# Mutating a minibinder against a spore coat protein U domain

The target is a bacterial spore coat protein U domain-containing protein.

Target sequence: MRRIAIALTGLALLTAPAFAETLERTVKANSRSAIGGFLSYEVDTCYAADIPDVKVRQSPAHGTIQILPHEQALSQDSRCPGKKVRGLAYVYTPQRGYKGADEVVLDVPWRSNDLNPPTTLTYTYRIRVE

Starting binder sequence: DVEIEIDGEEAEVLDEIPLPDGSTLYKVRTADGEILYVLEPSPNSELKHPTVIRVGDEVEFRTADLTLRLWVDSDGNLFAMLINPNQ

Modelled complex:
Amino acid sequence: MRRIAIALTGLALLTAPAFAETLERTVKANSRSAIGGFLSYEVDTCYAADIPDVKVRQSPAHGTIQILPHEQALSQDSRCPGKKVRGLAYVYTPQRGYKGADEVVLDVPWRSNDLNPPTTLTYTYRIRVE
Amino acid sequence: DVEIEIDGEEAEVLDEIPLPDGSTLYKVRTADGEILYVLEPSPNSELKHPTVIRVGDEVEFRTADLTLRLWVDSDGNLFAMLINPNQ
């Protein structure tokens, strides 16, 4: 028997602020790699949520980035194991022969619900090509 | 089996929803009749304590290389966004 006790009246509402996030990626030279993606779904039905129009704020200096449709199966320990959900993959291709650092910045237009104003989530991928 | 207390009173667990990062969501009804979600994060999560998610709330947290963003819309439906879902 596990117990979880929460004191709502004694807790300051410490919502974690919505952050721009910086993510580290290592990719192989002369290879095409998925460095990230977007997947969103309602947890009860596992229906895919809307797919945002992701924008490239900063293109890589030493490669290319593509934002592509992608279907991903939910994990076997989730509510809907193996159910395929449509989303996006972010595919990076370094210039032939390049090794070193690169960077991609993506903007995800975001609105959680009609109670919240629309915003933009910003993700920075710091890439090491080896 | 889990017992959940909100402000010192037992809440009724209506559903238990596993998430892709190993966390668990509990949909509960409080003693006052409010429906809300209690997130119990995976042991591997940066988030170390249970968190309440109400209508209009959003929570973002990282477990290993997977980042989740959870929210409840105005109809009370809970959504998950996976940032950087791995292969």

All structures and binding changes here are computed predictions, not measurements.

## Round 1: P50I/A80V/M81F

For P50I/A80V/M81F, the model expects binding to fall sharply from the starting design. The binder's I50 and V80 add contacts with target I6 and V43, respectively. However, binder M81 lies against target F38, W110 and L121, and F81 loses L121. A rigid ring may fit there less well than flexible methionine, though no mutation is tested alone.

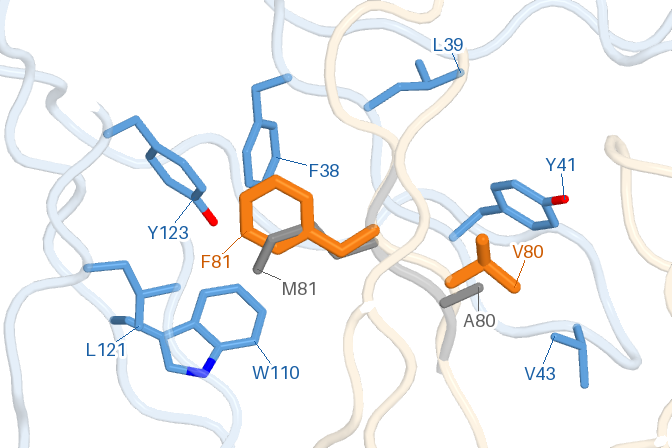
M81F and A80V near target F38, V43, W110 and L121, with old side chains gray, new ones orange and target residues blue. Dashes in these pictures mark polar contacts in a single prediction; the discussion ignores those that don't recur across predictions.

## Round 2: V2D/I17E/P18N/D73Q

If V2D/I17E/P18N/D73Q is made, predicted binding is poorer. The binder's D2 and E17 form salt bridges with target R2 and R79, and position 18 shifts from target S78 to D77. Yet the binder's first strand and tip lose two backbone hydrogen bonds to the target, which may outweigh the new charge pairs.

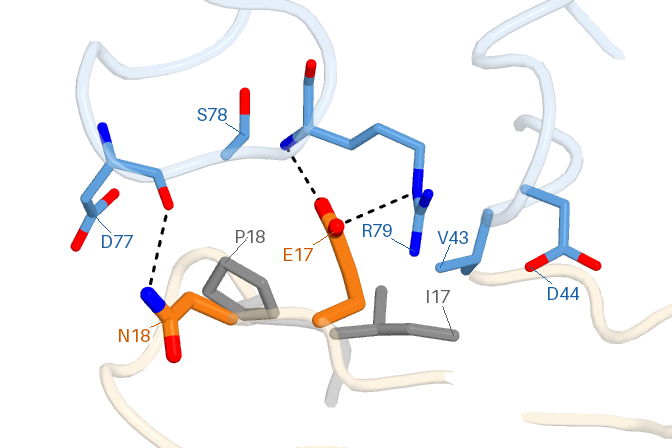
I17E and P18N near target V43, D77, S78 and R79.

## Round 3: I17H/E60I

The I17H/E60I variant is predicted to bind less tightly than the starting design. Binder H17 trades packing against target R79 for a hydrogen bond. I60 removes a negative charge beside target E21 and touches A18, but binder R69 loses target W110. The lost packing may cost more than the charge relief returns.

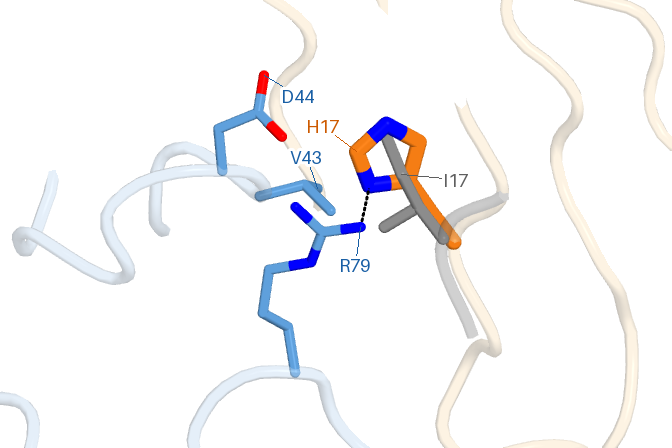
I17H near target V43, D44 and R79.

## Round 4: P18S/F79Y/M81L/L82F

When P18S/F79Y/M81L/L82F is introduced, the modelled complex is much weaker. Binder Y79 keeps the same neighbors and F82 adds target Y41, while S18 loses target S78. L81, like F81 earlier, no longer reaches target L121, hinting that methionine's long, unbranched chain suits this hydrophobic patch.

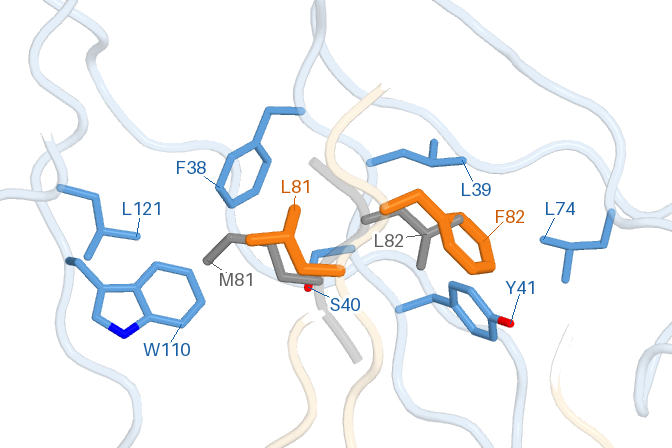
M81L and L82F near target F38, L39, Y41, W110 and L121.

## Round 5: N44D/T51I

Consider N44D/T51I, which leaves predicted binding about the same. Neither binder position, one in a loop and one in the fifth strand, touches the target steadily before or after. The starting design remains the best design so far.

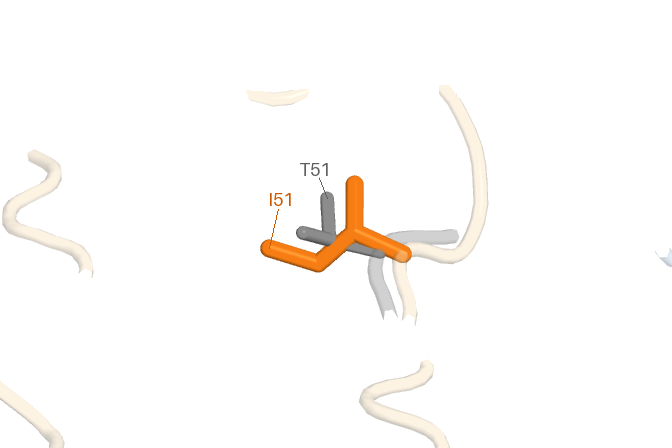
T51I, with no target residue near enough to draw.

## Round 6: D1E/P20M/F79Y/I83D

For D1E/P20M/F79Y/I83D, the model expects binding to hold. The binder's M20 settles against target Y41 and S75, which proline only grazes. Meanwhile, D83 puts a negative charge near target E21, which loses its salt bridge to binder R62. Gain and loss may cancel, and nothing is kept.

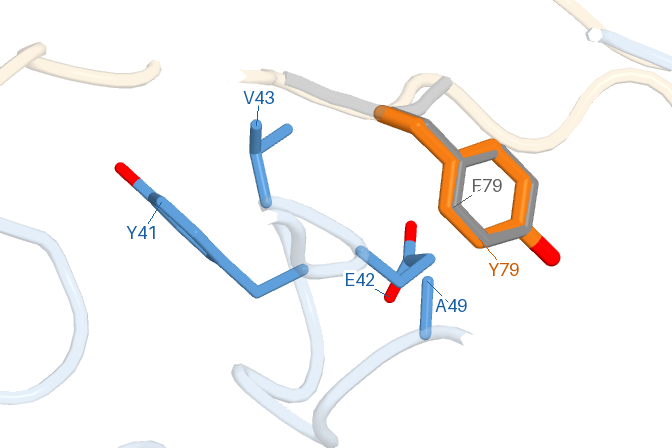
F79Y near target Y41, E42, V43 and A49.

## Round 7: P20E/E60Y

If P20E/E60Y is made, binding is expected to be better. The binder's loop residue E20 now rests against target L74 and hydrogen bonds to both the backbone and side chain of target S75. In the sixth strand, Y60 replaces a like-charge approach to target E21 with a hydrogen bond and touches A18. Either change could explain the gain, and both carry forward.

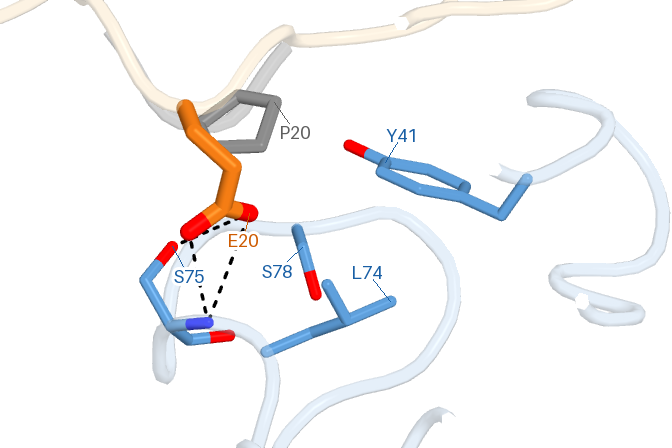
P20E near target Y41, L74, S75 and S78.

## Round 8: E3W/E20D/L25H

The E3W/E20D/L25H variant is predicted to bind far less tightly than the best design so far. Binder W3 gives up a salt bridge to target R3 and a backbone hydrogen bond to target I4. The shorter D20 loses one hydrogen bond to target S75, and H25 loses leucine's contact with target V43. All three may contribute.

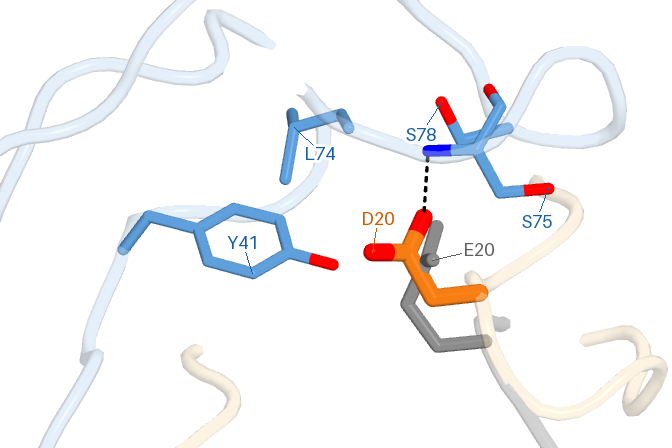
E20D near target Y41, L74, S75 and S78.

## Round 9: E20I/V55W/E58H/A80Y

When E20I/V55W/E58H/A80Y is introduced, the computed complex is much weaker. The binder cannot be placed reliably, so its new contacts are unknown. Beforehand, its E20 hydrogen bonds to target S75, its E58 does so to target W110 and S112, and its A80 sits against target Y41. Lost polar partners or excess bulk are possible causes.

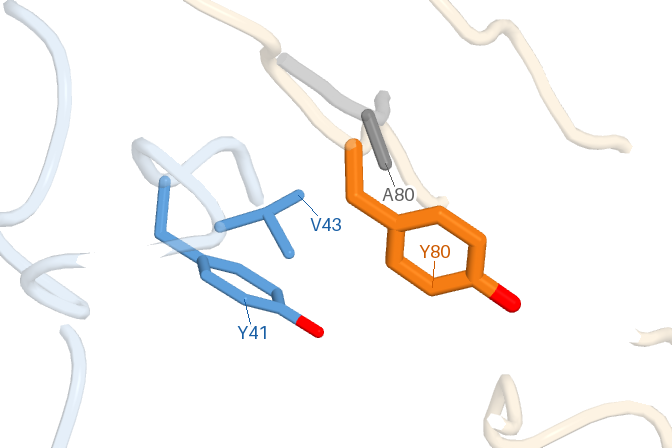
A80Y with target Y41 and V43.

## Round 10: E40Y/N77K/P85V

Consider E40Y/N77K/P85V, which improves predicted binding. Binder Y40 swaps a salt bridge to target R2 for packing, and binder I4, Y26 and V38 gain contacts with the same target strand. K77 stays against target E42, where positive charge may help, although no salt bridge appears. V85 exchanges proline's packing for a backbone hydrogen bond to target R25. All three carry forward, their separate contributions unresolved.

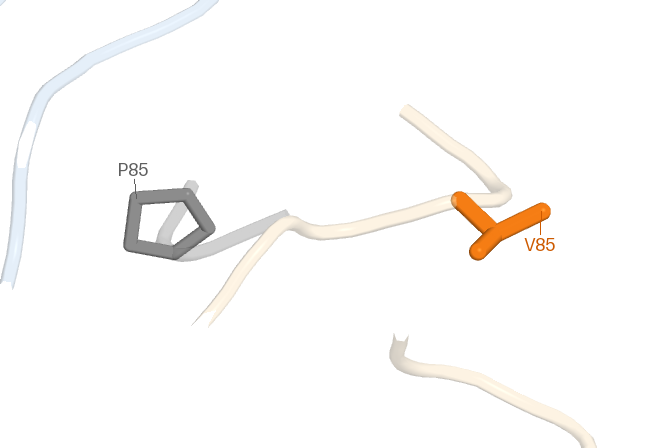
P85V, with the old binder overlaid on the new pose and no target residue near enough to draw.

## Round 11: Y40E/I83F/V85P

For Y40E/I83F/V85P, the model expects binding to fall. The two reversions restore the salt bridge to target R2, but the extra packing around target R2 and I4 disappears, as does position 85's hydrogen bond to target R25. Binder F83 also loses target L23, so the reversions cannot take all the blame with certainty.

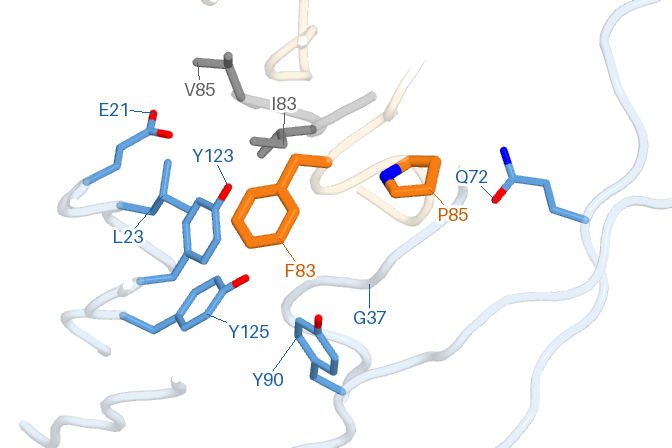
I83F and V85P near target L23, G37, Q72 and Y123.

## Round 12: D15P/D73F/V85A

If D15P/D73F/V85A is made, predicted binding is comparable. Binder P15 sheds both a salt bridge to target R79 and a likely repulsion from target D44. F73 gains packing against target S112 and N113, while A85 loses the bond to target R25. These trades appear to balance, and none is kept.

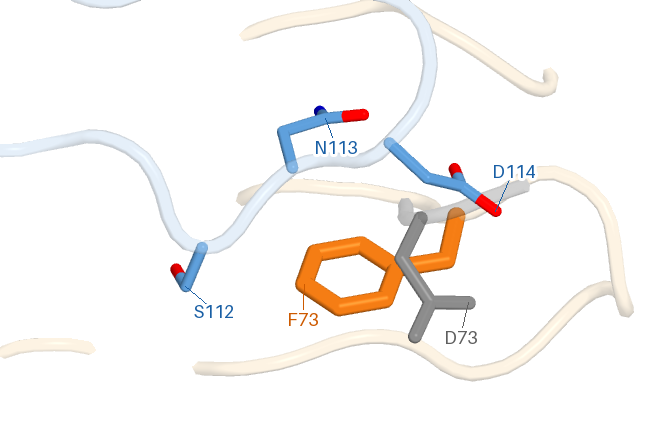
D73F near target S112, N113 and D114.

## Round 13: Y40I/E58Q

The Y40I/E58Q variant is modelled to bind about as tightly as the best design so far, which stays in place. Binder I40 keeps target I4 but loses R2. Q58 forfeits hydrogen bonds to target W110 and S112 while lying against P17 and W110. Neither the ring nor those bonds seem essential.

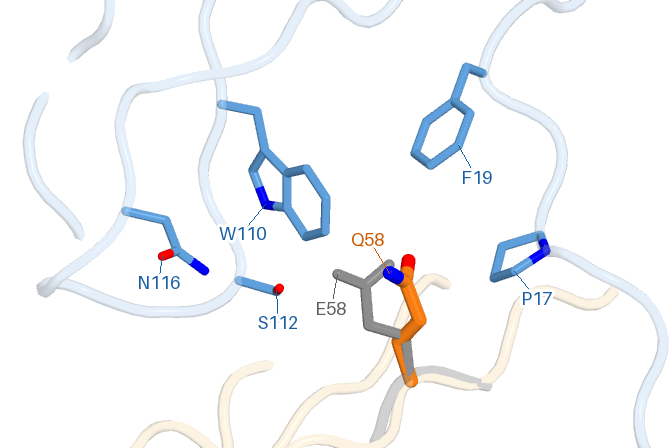
E58Q near target P17, W110 and S112.

## Round 14: I17A/L25V/D73S

When I17A/L25V/D73S is introduced, predicted affinity is essentially no different, and the mutations are set aside. The binder's smaller A17 and V25 largely withdraw from target V43, and position 73 stays peripheral. That packing seems dispensable, which weakens the case for blaming lost I17 contacts in round 3.

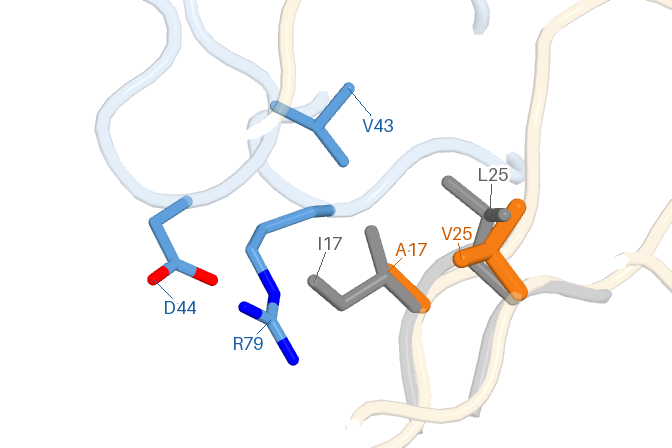
I17A and L25V near target V43, D44 and R79.

## Round 15: E5T/D7E

Consider E5T/D7E, which leaves computed binding about where it is and is not adopted. Binder T5 loses contact with target A5, but T5 and E7 preserve the hydrogen bonds to the backbone of target I4, I6 and L8. Strand pairing probably matters more here than side-chain identity.

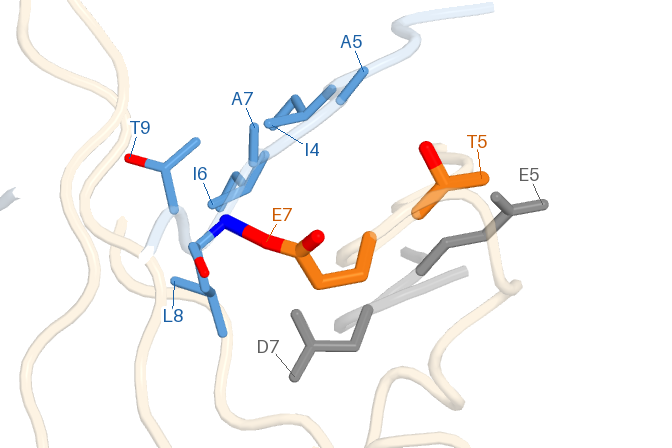
D7E and E5T along target I4 through T9.

## Round 16: D7E/Y60K/A80I/N84Q

For D7E/Y60K/A80I/N84Q, the model expects binding to rise. Binder K60 turns the hydrogen bond with target E21 into a salt bridge. I80 keeps alanine's backbone bonds and extends its packing from target Y41 to V43. E7 and Q84 retain their predecessors' contacts, making K60 and I80 the likelier contributors. Still, V80 also reaches target V43 in round 1, so that contact guarantees nothing. All four carry forward.

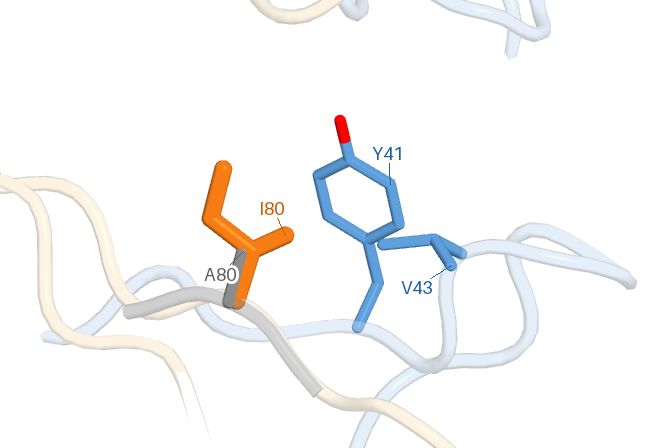
A80I near target Y41 and V43.

## Round 17: P50V/L78N/F79M/N86W

If P50V/L78N/F79M/N86W is made, binding is expected to be far poorer. Binder N78 loses leucine's packing and backbone pairing with target V43, and M79 gives up phenylalanine's seat on target Y41, E42 and A49. V50 loses target I6. New contacts from W86 to target A34 and I35 apparently cannot offset a loosened eighth strand.

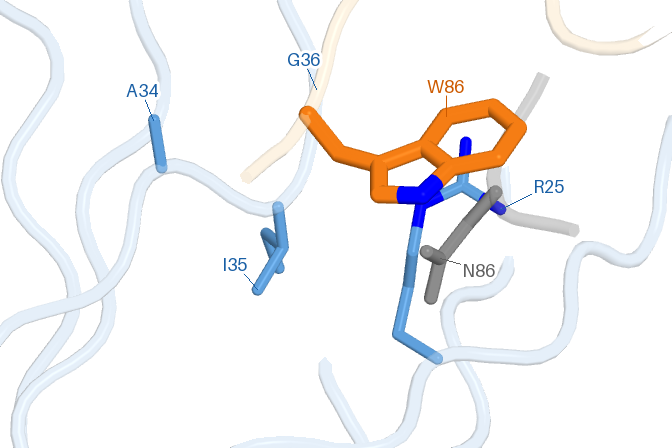
N86W near target R25, A34 and I35, with the old binder overlaid on the new pose.

## What the predictions favor

The best design overall comes from round 16 and is predicted to bind far better than the start. It carries D7E/P20E/E40Y/E60K/N77K/A80I/N84Q/P85V.

Final binder sequence: DVEIEIEGEEAEVLDEIPLEDGSTLYKVRTADGEILYVLYPSPNSELKHPTVIRVGDEVKFRTADLTLRLWVDSDGKLFIMLIQVNQ

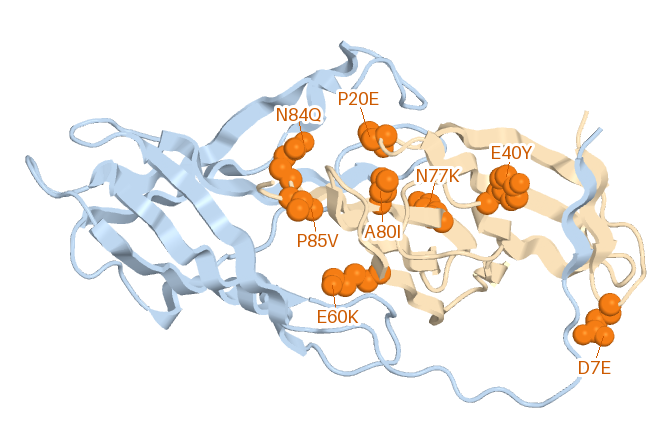
The final complex, with the target pale blue, the binder pale orange and side chains that differ from the start as orange spheres.

The predictions favor preserving two strand pairings: binder residues 3 to 7 along target R2 to L8, and binder residues 78 to 82 along target L39 to V43. The second suits hydrophobic side chains, with binder L78 and I80 on target V43, an aromatic ring at 79, and M81 reaching target F38, W110 and L121.

Around this core, they favor binder glutamates at 3 and 20, facing target R3 and Y41, and a hydrogen-bond donor or positive charge at 60, opposite target E21. Tyrosine or isoleucine at binder position 40 covers target I4.

Because mutations come in groups, these preferences are inferences. The predictions argue against replacing binder M81, making position 78 polar, placing large rings at 3 or 80, or gaining salt bridges at the expense of backbone pairing.